# Replacements in a minibinder against an NlpE N-terminal domain protein

The target was the copper resistance protein NlpE N-terminal domain-containing protein from Prosthecochloris.

Target sequence: MAKTLAEWAGTYHGILPCADCEGIETIITLNTDGTYSKTMRYLGKKPATFVDEGRFSRSPGTDCIHLSGYDCGPDHYLVGDDKLIQLDMDKQRITGTLAEHYILRKRK

Starting binder sequence: QNYYEKKFDELSDLVEKLAKKMKSQHKKQRLKEIKDKFIEYVKEIIIGGSKEKEKELLEFIEILKNEHINRDFLEKIEEILKLLNQ

Structure prediction before any mutation:
């Protein structure tokens, strides 16, 4: 069942795999006005924390969202029950042994 | 080897081109760090790397694909990986 913007609003948190560090603590906040913020903390690096902001949009007929304003990095997510699932470069679900590590869960 | 050094130069030139288009200093820096780390792996394997070092490189690449660095960058990396598998 498709969800509304109000149902998607919230703060989502996860620690995602990092190619050259211990992890990327990622916080995405989706706002009811259609804006987002994304904070990334590279664990074990200095400086560690970076923030991106912009607007998000929904692909029509799907639960896939796109974060605008990125110059590189993951910008497509699937919205599920109290979670965001990072998609690969072809907008498909990430598979393999790391798949479960690309889920951000909604904070209470 | 001469082919590897040419490929490293091509990768470095690509990174410079991509960095010029990027707005974020931290994303520029990350791309450069990733490029340097990759070259380090390849050089270590060429000199006499173990199966452990090759496995580390493959894991590095798998995670890197999911960081969505840049499709052209990943294609150049795969080109270099083909040379290693010969």
């Amino acid at each position: 069942m498709a969800k509304t913007l109000a149902e998607w609003a919230g703060t989502y948190h996860g620690i995602l795999p990092c190619a050259d560090c211990e992890g990327i603590e990622t916080i995405i906040t989706l706002n009811t006005d259609g804006t987002y913020s994304k904070t990334m903390r590279y664990l074990g690096k200095k400086p560690a924390t970076f923030v991106d902001e912009g607007r998000f949009s929904r692909s029509p007929g799907t639960d896939c969202i796109h974060l605008s304003g990125y110059d590189c990095g993951p910008d497509h997510y699937l919205v599920g029950d109290d979670k965001l699932i990072q998609l690969d470069m072809d907008k498909q679900r990430i598979t393999g042994t790391l798949a479960e590590h690309y889920i951000l869960r909604k904070r209470k | 080897q001469n082919y590897y050094e040419k490929k490293f130069d091509e990768l470095s030139d690509l990174v410079e081109k991509l960095a010029k288009k990027m707005k974020s200093q931290h994303k520029k820096q990350r791309l450069k760090e990733i490029k340097d780390k990759f070259i380090e792996y390849v050089k270590e394997i060429i000199i006499g790397g173990s199966k452990e070092k090759e496995k580390e490189l493959l894991e590095f690449i798998e995670i890197l694909k999911n960081e969505h660095i840049n499709r052209d960058f990943l294609e150049k990396i795969e080109e270099i990986l083909k040379l290693l598998n010969q």

All structures and binding effects were predicted from computer models of the interface, and none was measured.

## Step 1: E67→K and N70→P

In the starting binder, the first parent sequence, E67 on helix 3 hydrogen-bonded to the backbone of target A19, while loop residue N70 grazed target M89. In the prediction, the variant looked like a far worse binder than its parent and was dropped.

No reliable pose emerged. Lysine cannot accept a hydrogen bond as glutamate does, and proline restricts the backbone, so either could have been responsible.

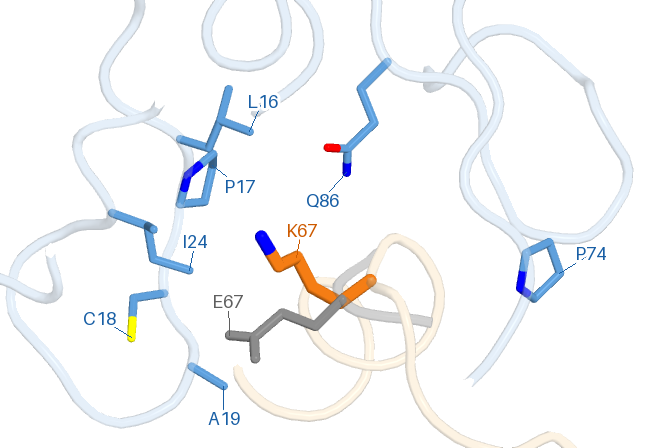
E67→K near target C18, A19 and I24, with the old side chain gray, the new one orange and target residues blue. The close-ups each come from a single predicted structure, whose polar contacts are dashed; the text goes by what most predictions agree on, which may be fewer bonds.

## Step 2: S24→W and L74→E

The backbone of binder loop residue S24 hydrogen-bonded to target D71, and L74 on helix 4 rested against target M89. Versus the parent sequence, the variant was predicted to be much the weaker binder and was set aside.

W24 lay against target C72 without the bond to D71, and E74 hardly reached M89. Binder E33 also lost its salt bridge to target K45. A bulky ring in the loop or a charge beside methionine may have unsettled the fit.

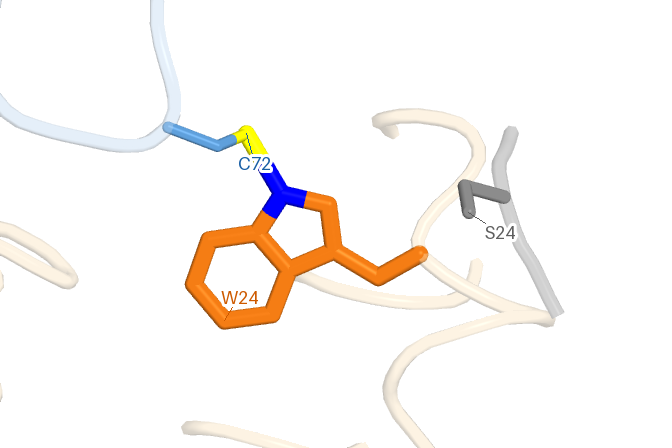
S24→W beside target C72, with the old binder superimposed on the new pose.

## Step 3: S24→G, E67→L and R71→K

Binder S24 and E67 bonded to target D71 and A19, respectively. R71 on helix 4 lay against target M89, bonded to its backbone and formed a salt bridge with target D90. Were the binder to take on these replacements, the expected result would be a large loss of binding, so the parent sequence stayed.

The complex could not be modelled with confidence. Leucine cannot make the side-chain hydrogen bond of E67, though the other replacements may also have contributed.

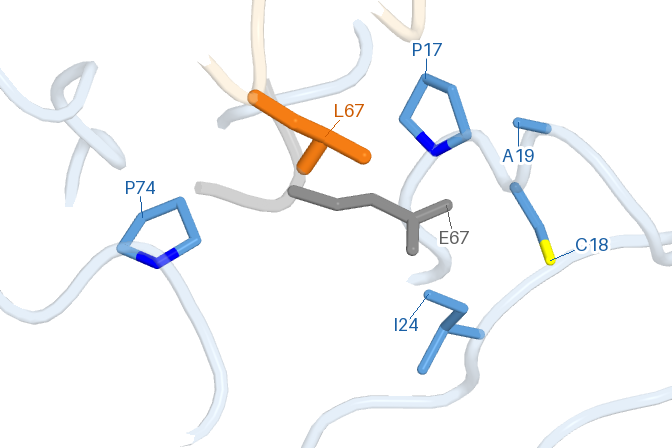
E67→L near target C18, A19 and I24.

## Step 4: H68→Y and N70→R

Binder loop residue H68 nestled among target G73, P74, D88 and M89, hydrogen-bonding to the backbones of G73, L87 and M89. N70 only brushed M89. As modelled, the variant looked like neither a better nor a worse binder than the parent sequence, which was retained.

Y68 kept contact with G73, P74 and M89 but lost the hydrogen bonds, while R70 reached target C72. The tyrosine ring and the added contact may have made up for those bonds.

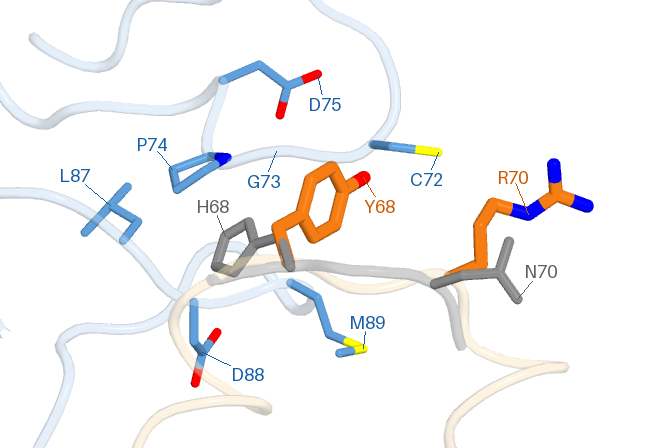
H68→Y and N70→R near target C72, G73, P74 and M89.

## Step 5: Y4→F, K27→M and N66→F

Binder Y4 on helix 1 had no lasting target contact. K27 on helix 2 formed salt bridges with target D52 and D71 and bonded to the C72 backbone. N66 on helix 3 touched target I94 and hydrogen-bonded to Y102. Versus the parent sequence, the variant was predicted to be the stronger binder, and it became the new parent.

M27 gave up the polar contacts and lay against C72. F66 lost the Y102 hydrogen bond but kept a backbone bond to target Q86 and contacted D88, I94, L98 and Y102. F4 stayed clear of the target. Covering this largely hydrophobic patch plausibly helped, although no replacement was tested alone.

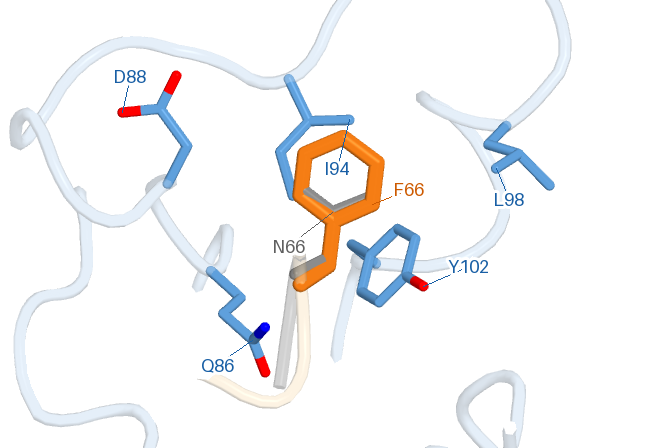
N66→F among target Q86, D88, I94, L98 and Y102.

## Step 6: E33→T and L64→E

Binder E33 on helix 2 paired with target K45 while sitting near the like-charged D20. L64 on helix 3 rested on target A19. With these replacements, the expected result was a loss of binding, and neither was kept.

T33 lost the salt bridge, E64 scarcely met A19, and binder E67 lost its bond to the A19 backbone. Binder K37 gained a salt bridge to D20, but this apparently did not compensate for the looser hold on A19 and K45.

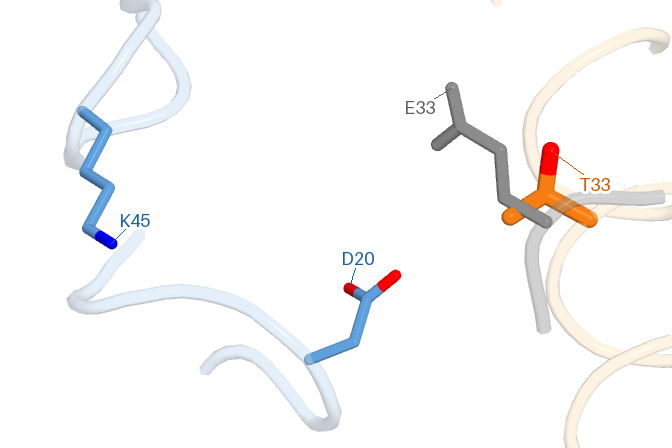
E33→T near target D20 and K45.

## Step 7: Q29→N and R30→Y

On binder helix 2, Q29 made no persistent target contact. R30 formed a salt bridge with target D20 and leaned on Y42, close to the positive K45. The modelled variant looked like a worse binder than the parent sequence and was discarded.

N29 remained uninvolved. Y30 contacted target C18, D20 and Y42 and bonded to the D20 backbone, while binder K23 lost its backbone bond to target D71. The new packing was probably a poor exchange for the charge pair.

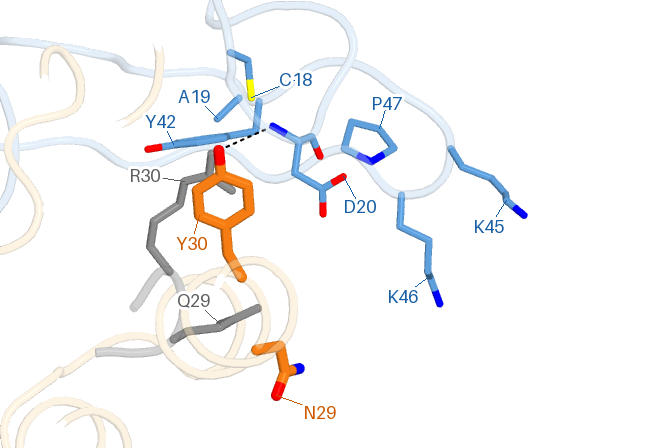
R30→Y and Q29→N near target C18, D20, Y42 and K45.

## Step 8: L18→I and I63→R

Binder L18 on helix 1 lay outside the interface, whereas I63 on helix 3 covered target P17, C18 and A19. Versus the parent sequence, the variant was probably the stronger binder by prediction, and both replacements were carried forward.

R63 covered the same residues, presumably with the nonpolar part of its side chain, and I18 made no steady contact. Elsewhere, binder I34 met target D20, I69 met C72, and H68 gained a bond to the M89 backbone. A subtle adjustment in fit was possible, but the replaced residues' own contacts did not explain the gain.

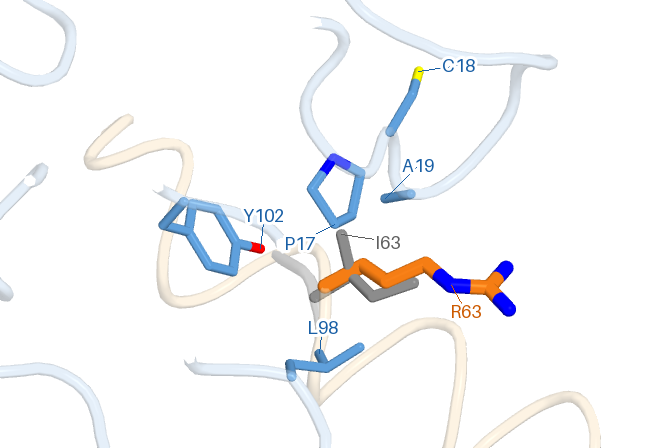
I63→R beside target P17, C18 and A19.

## Step 9: E33→L and E67→P

Binder E33 paired with target K45, and E67 now touched target I24 as well as bonding to A19. Were the binder to adopt this pair, the predicted result would be a severe loss of binding, so the parent sequence was unchanged.

L33 made no lasting contact, P67 lay against target Q86, and binder F66 lost its backbone bond to Q86. Besides removing the A19 bond, proline may have distorted helix 3.

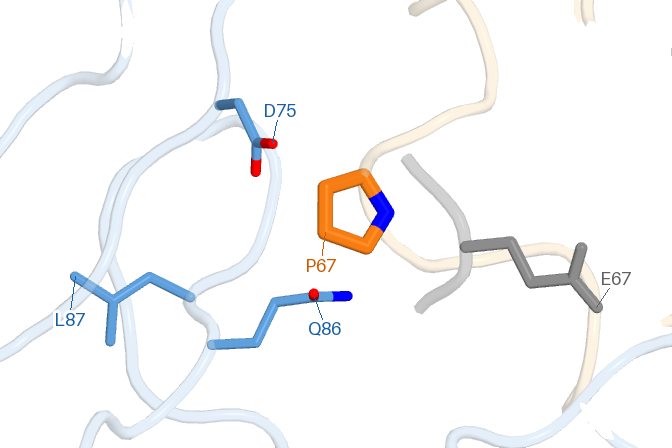
E67→P near target Q86 and L87, with the old binder superimposed on the new pose.

## Step 10: V15→A, I46→L and R63→I

Binder V15 on helix 1 and I46 on helix 2 had no steady target contacts, while R63 covered target P17, C18 and A19. In the model, the variant looked about as good a binder as the parent sequence and did not displace it.

A15 and L46 stayed off the target, and I63 covered the same patch, although binder M22, I34 and L64 lost contacts. Position 63 seemed to accept either side chain, which cautioned against crediting arginine alone in step 8.

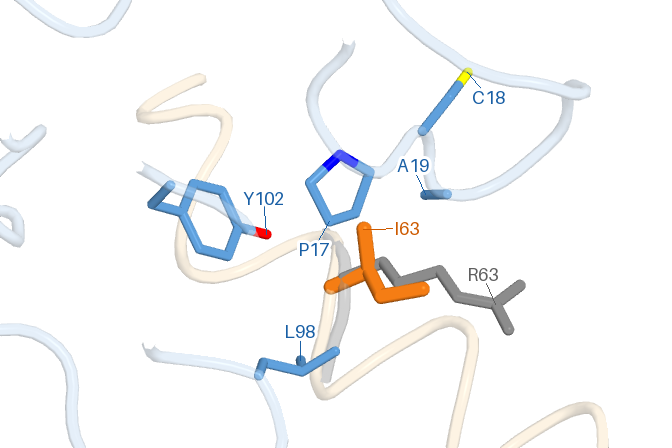
R63→I beside target P17, C18 and A19.

## Step 11: H26→T and H68→D

Binder H26 on helix 2 rested against target F50, and H68 bridged the target loops bearing G73 and M89. Versus the parent sequence, the variant was computed to be a much weaker binder and was rejected.

The pose shifted. T26 moved to target A48 and T49, bonding to the T49 backbone, and D68 retained only contact with G73. Aspartate, short and charged, probably could not fill the space the ring had occupied, though the loss of F50 packing at position 26 may also have mattered.

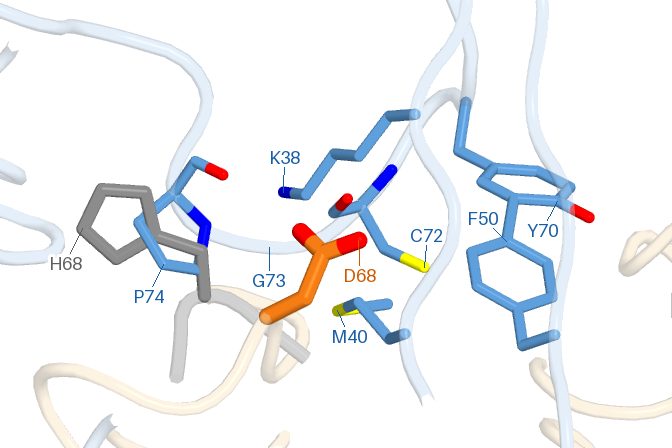
H68→D near target C72, G73 and P74, with the old binder superimposed on the new pose.

## Step 12: R63→I, L64→A and K76→M

Binder R63 covered target P17 through A19, L64 also met A19, and K76 on helix 4 made no stable contact. These replacements were expected to bring a loss of binding and were not adopted.

I63 preserved the packing and M76 stayed off the target, but A64 was nearly out of reach of A19. Binder R71 also lost its bond to target M89. Since R63→I had been tolerated in step 10, shortening L64 was the likeliest cause.

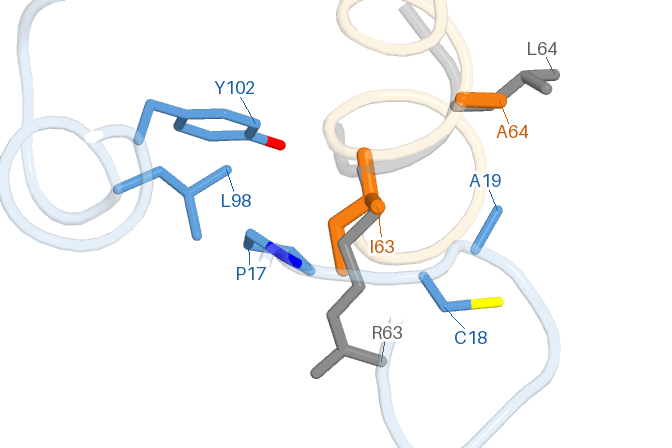
R63→I and L64→A near target P17, C18 and A19.

## Step 13: L64→A and H68→G

Binder L64 lay on target A19, while H68 packed and bonded between the target's G73 and M89 loops. The predicted variant looked like a worse binder than the parent sequence, which remained in place.

A64 only skimmed A19, and G68 made just glancing contact with target C72, G73 and P74. Both smaller residues presumably left gaps at the interface.

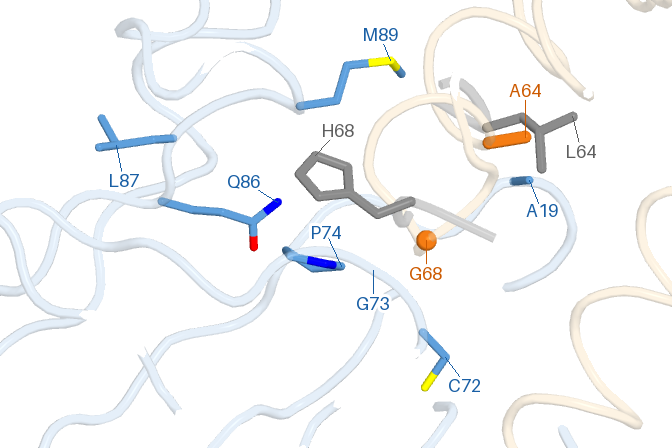
H68→G and L64→A near target A19, G73, P74 and M89.

## Step 14: E33→D, L64→K and E67→N

Binder E33 paired with target K45, and L64 and E67 both engaged target A19. Versus the parent sequence, the variant was predicted to be by far the weaker binder and was abandoned.

No dependable pose was found. The shorter aspartate and asparagine may have failed to reach their partners, and lysine put a charge where leucine had packed, but these effects could not be separated.

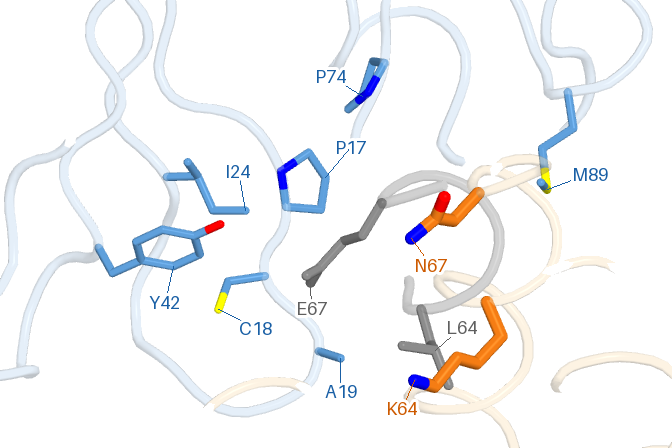
E67→N and L64→K near target C18, A19 and I24.

## Step 15: R30→K, E67→G and E75→D

Binder R30 engaged target D20 and Y42, E67 engaged A19 and I24, and E75 on helix 4 had no regular partner. Were the binder to carry these replacements, the computed result would be a large loss of binding, so none was kept.

The binder's placement was too uncertain to assign contacts. K30 and D75 conserved charge, making the removal of the E67 side chain the leading suspect, although lysine also lacks arginine's broad hydrogen-bonding group.

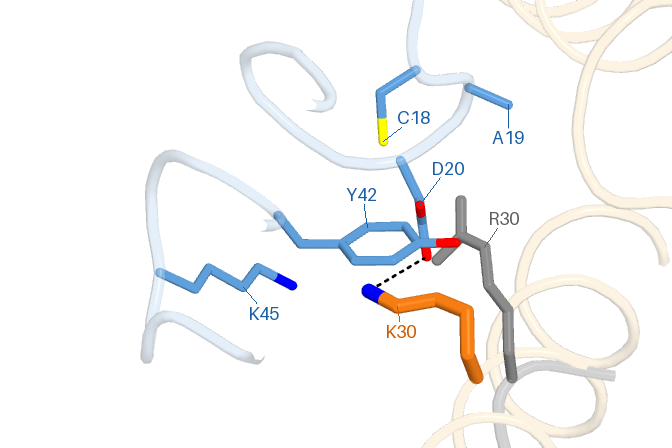
R30→K near target D20, Y42 and K45.

## Step 16: H26→L, K65→Y and I69→L

Binder H26 contacted target F50, K65 on helix 3 grazed M89, and loop residue I69 rested on C72. By prediction, the variant looked like a worse binder than the parent sequence and went no further.

L26 left F50 and only brushed target A48 and T49, Y65 skirted M89 and D90, and L69 drew back from C72. Binder M27 picked up F50, but H68 lost its bond to target L87. Side-chain shape apparently mattered more here than hydrophobicity alone.

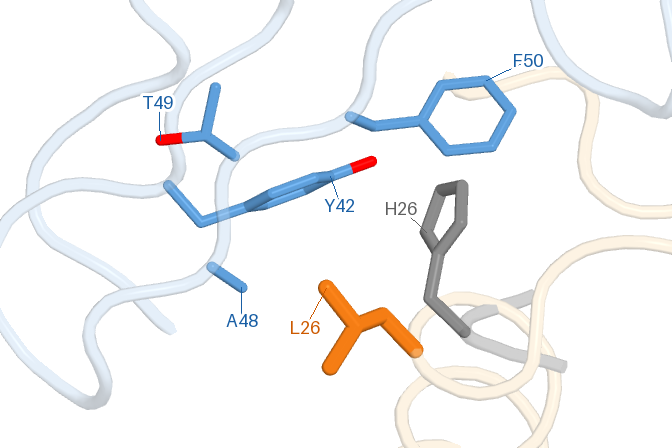
H26→L near target A48, T49 and F50.

## Step 17: K6→E and H68→G

Binder K6 on helix 1 lay away from the interface, while H68 contacted target G73, P74, D88 and M89. Versus the parent sequence, the variant was modelled as the weaker binder and was not retained.

E6 made no steady contact. G68 kept the backbone bond to G73 but lost the ring's packing and the bonds to target L87 and M89. Together with step 13, this suggested that the side chain at 68 mattered in its own right.

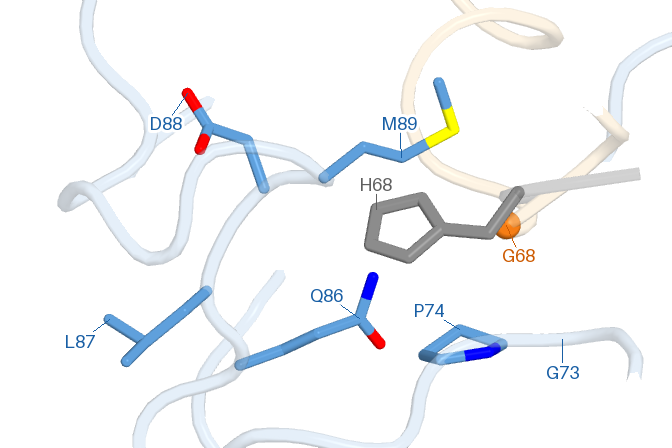
H68→G near target G73, P74, L87 and M89.

## Step 18: K23→R, E62→V and L64→Y

Binder loop residue K23 bonded through its backbone to target D71. On helix 3, E62 lay against target L98 and L64 against A19. With these replacements, the expected result was a steep loss of binding, and the parent sequence stood.

R23 preserved the backbone bond, but V62 and Y64 hardly touched their partners, and binder H68 lost its packing against target G73 and P74. Valine may have been too short and tyrosine too bulky to preserve the seating of helix 3.

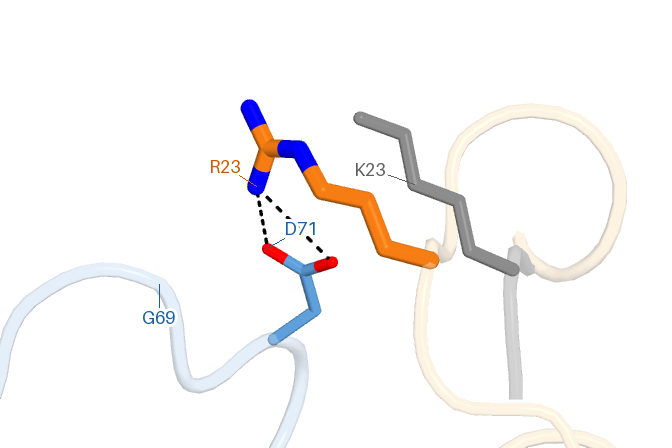
K23→R near target G69 and D71.

## The final design

The best design came from step 8 and carried Y4→F, L18→I, K27→M, I63→R and N66→F. It was predicted to bind better than the starting binder, with a confidently modelled interface.

Final binder sequence: QNYFEKKFDELSDLVEKIAKKMKSQHMKQRLKEIKDKFIEYVKEIIIGGSKEKEKELLEFIERLKFEHINRDFLEKIEEILKLLNQ

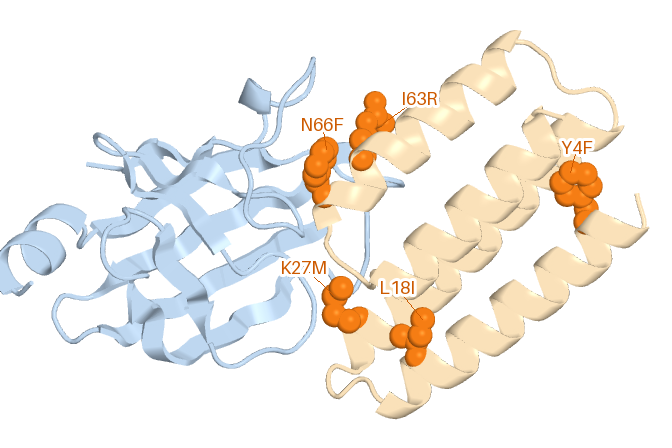
The final complex, with the target pale blue, the binder pale orange and side chains differing from the start as orange spheres.

## What the target wants from a binder

The predictions favored a close fit around the target's P17–D20 loop. On the binder, this meant glutamate at 67 to bond to the A19 backbone, leucine at 64, arginine or isoleucine at 63, and arginine at 30 to pair with D20. Every variant that replaced E67 fared far worse, and every one that replaced L64 or E33, the partner of target K45, also lost ground. All carried other replacements, so these preferences remained inferences.

Between target G73 and M89, the models favored a ring at binder position 68: histidine, or perhaps tyrosine, rather than glycine or aspartate. Binder R71 beside target M89 and D90, H26 against F50, and I69 against C72 appeared worth preserving. Phenylalanine at 66, over target I94 and Y102, and methionine at 27, against C72, arrived together in a predicted improvement.

The predictions argued against proline at 67, against shrinking, charging or enlarging L64, and against adding hydrophobic side chains at the expense of contacts that already fit.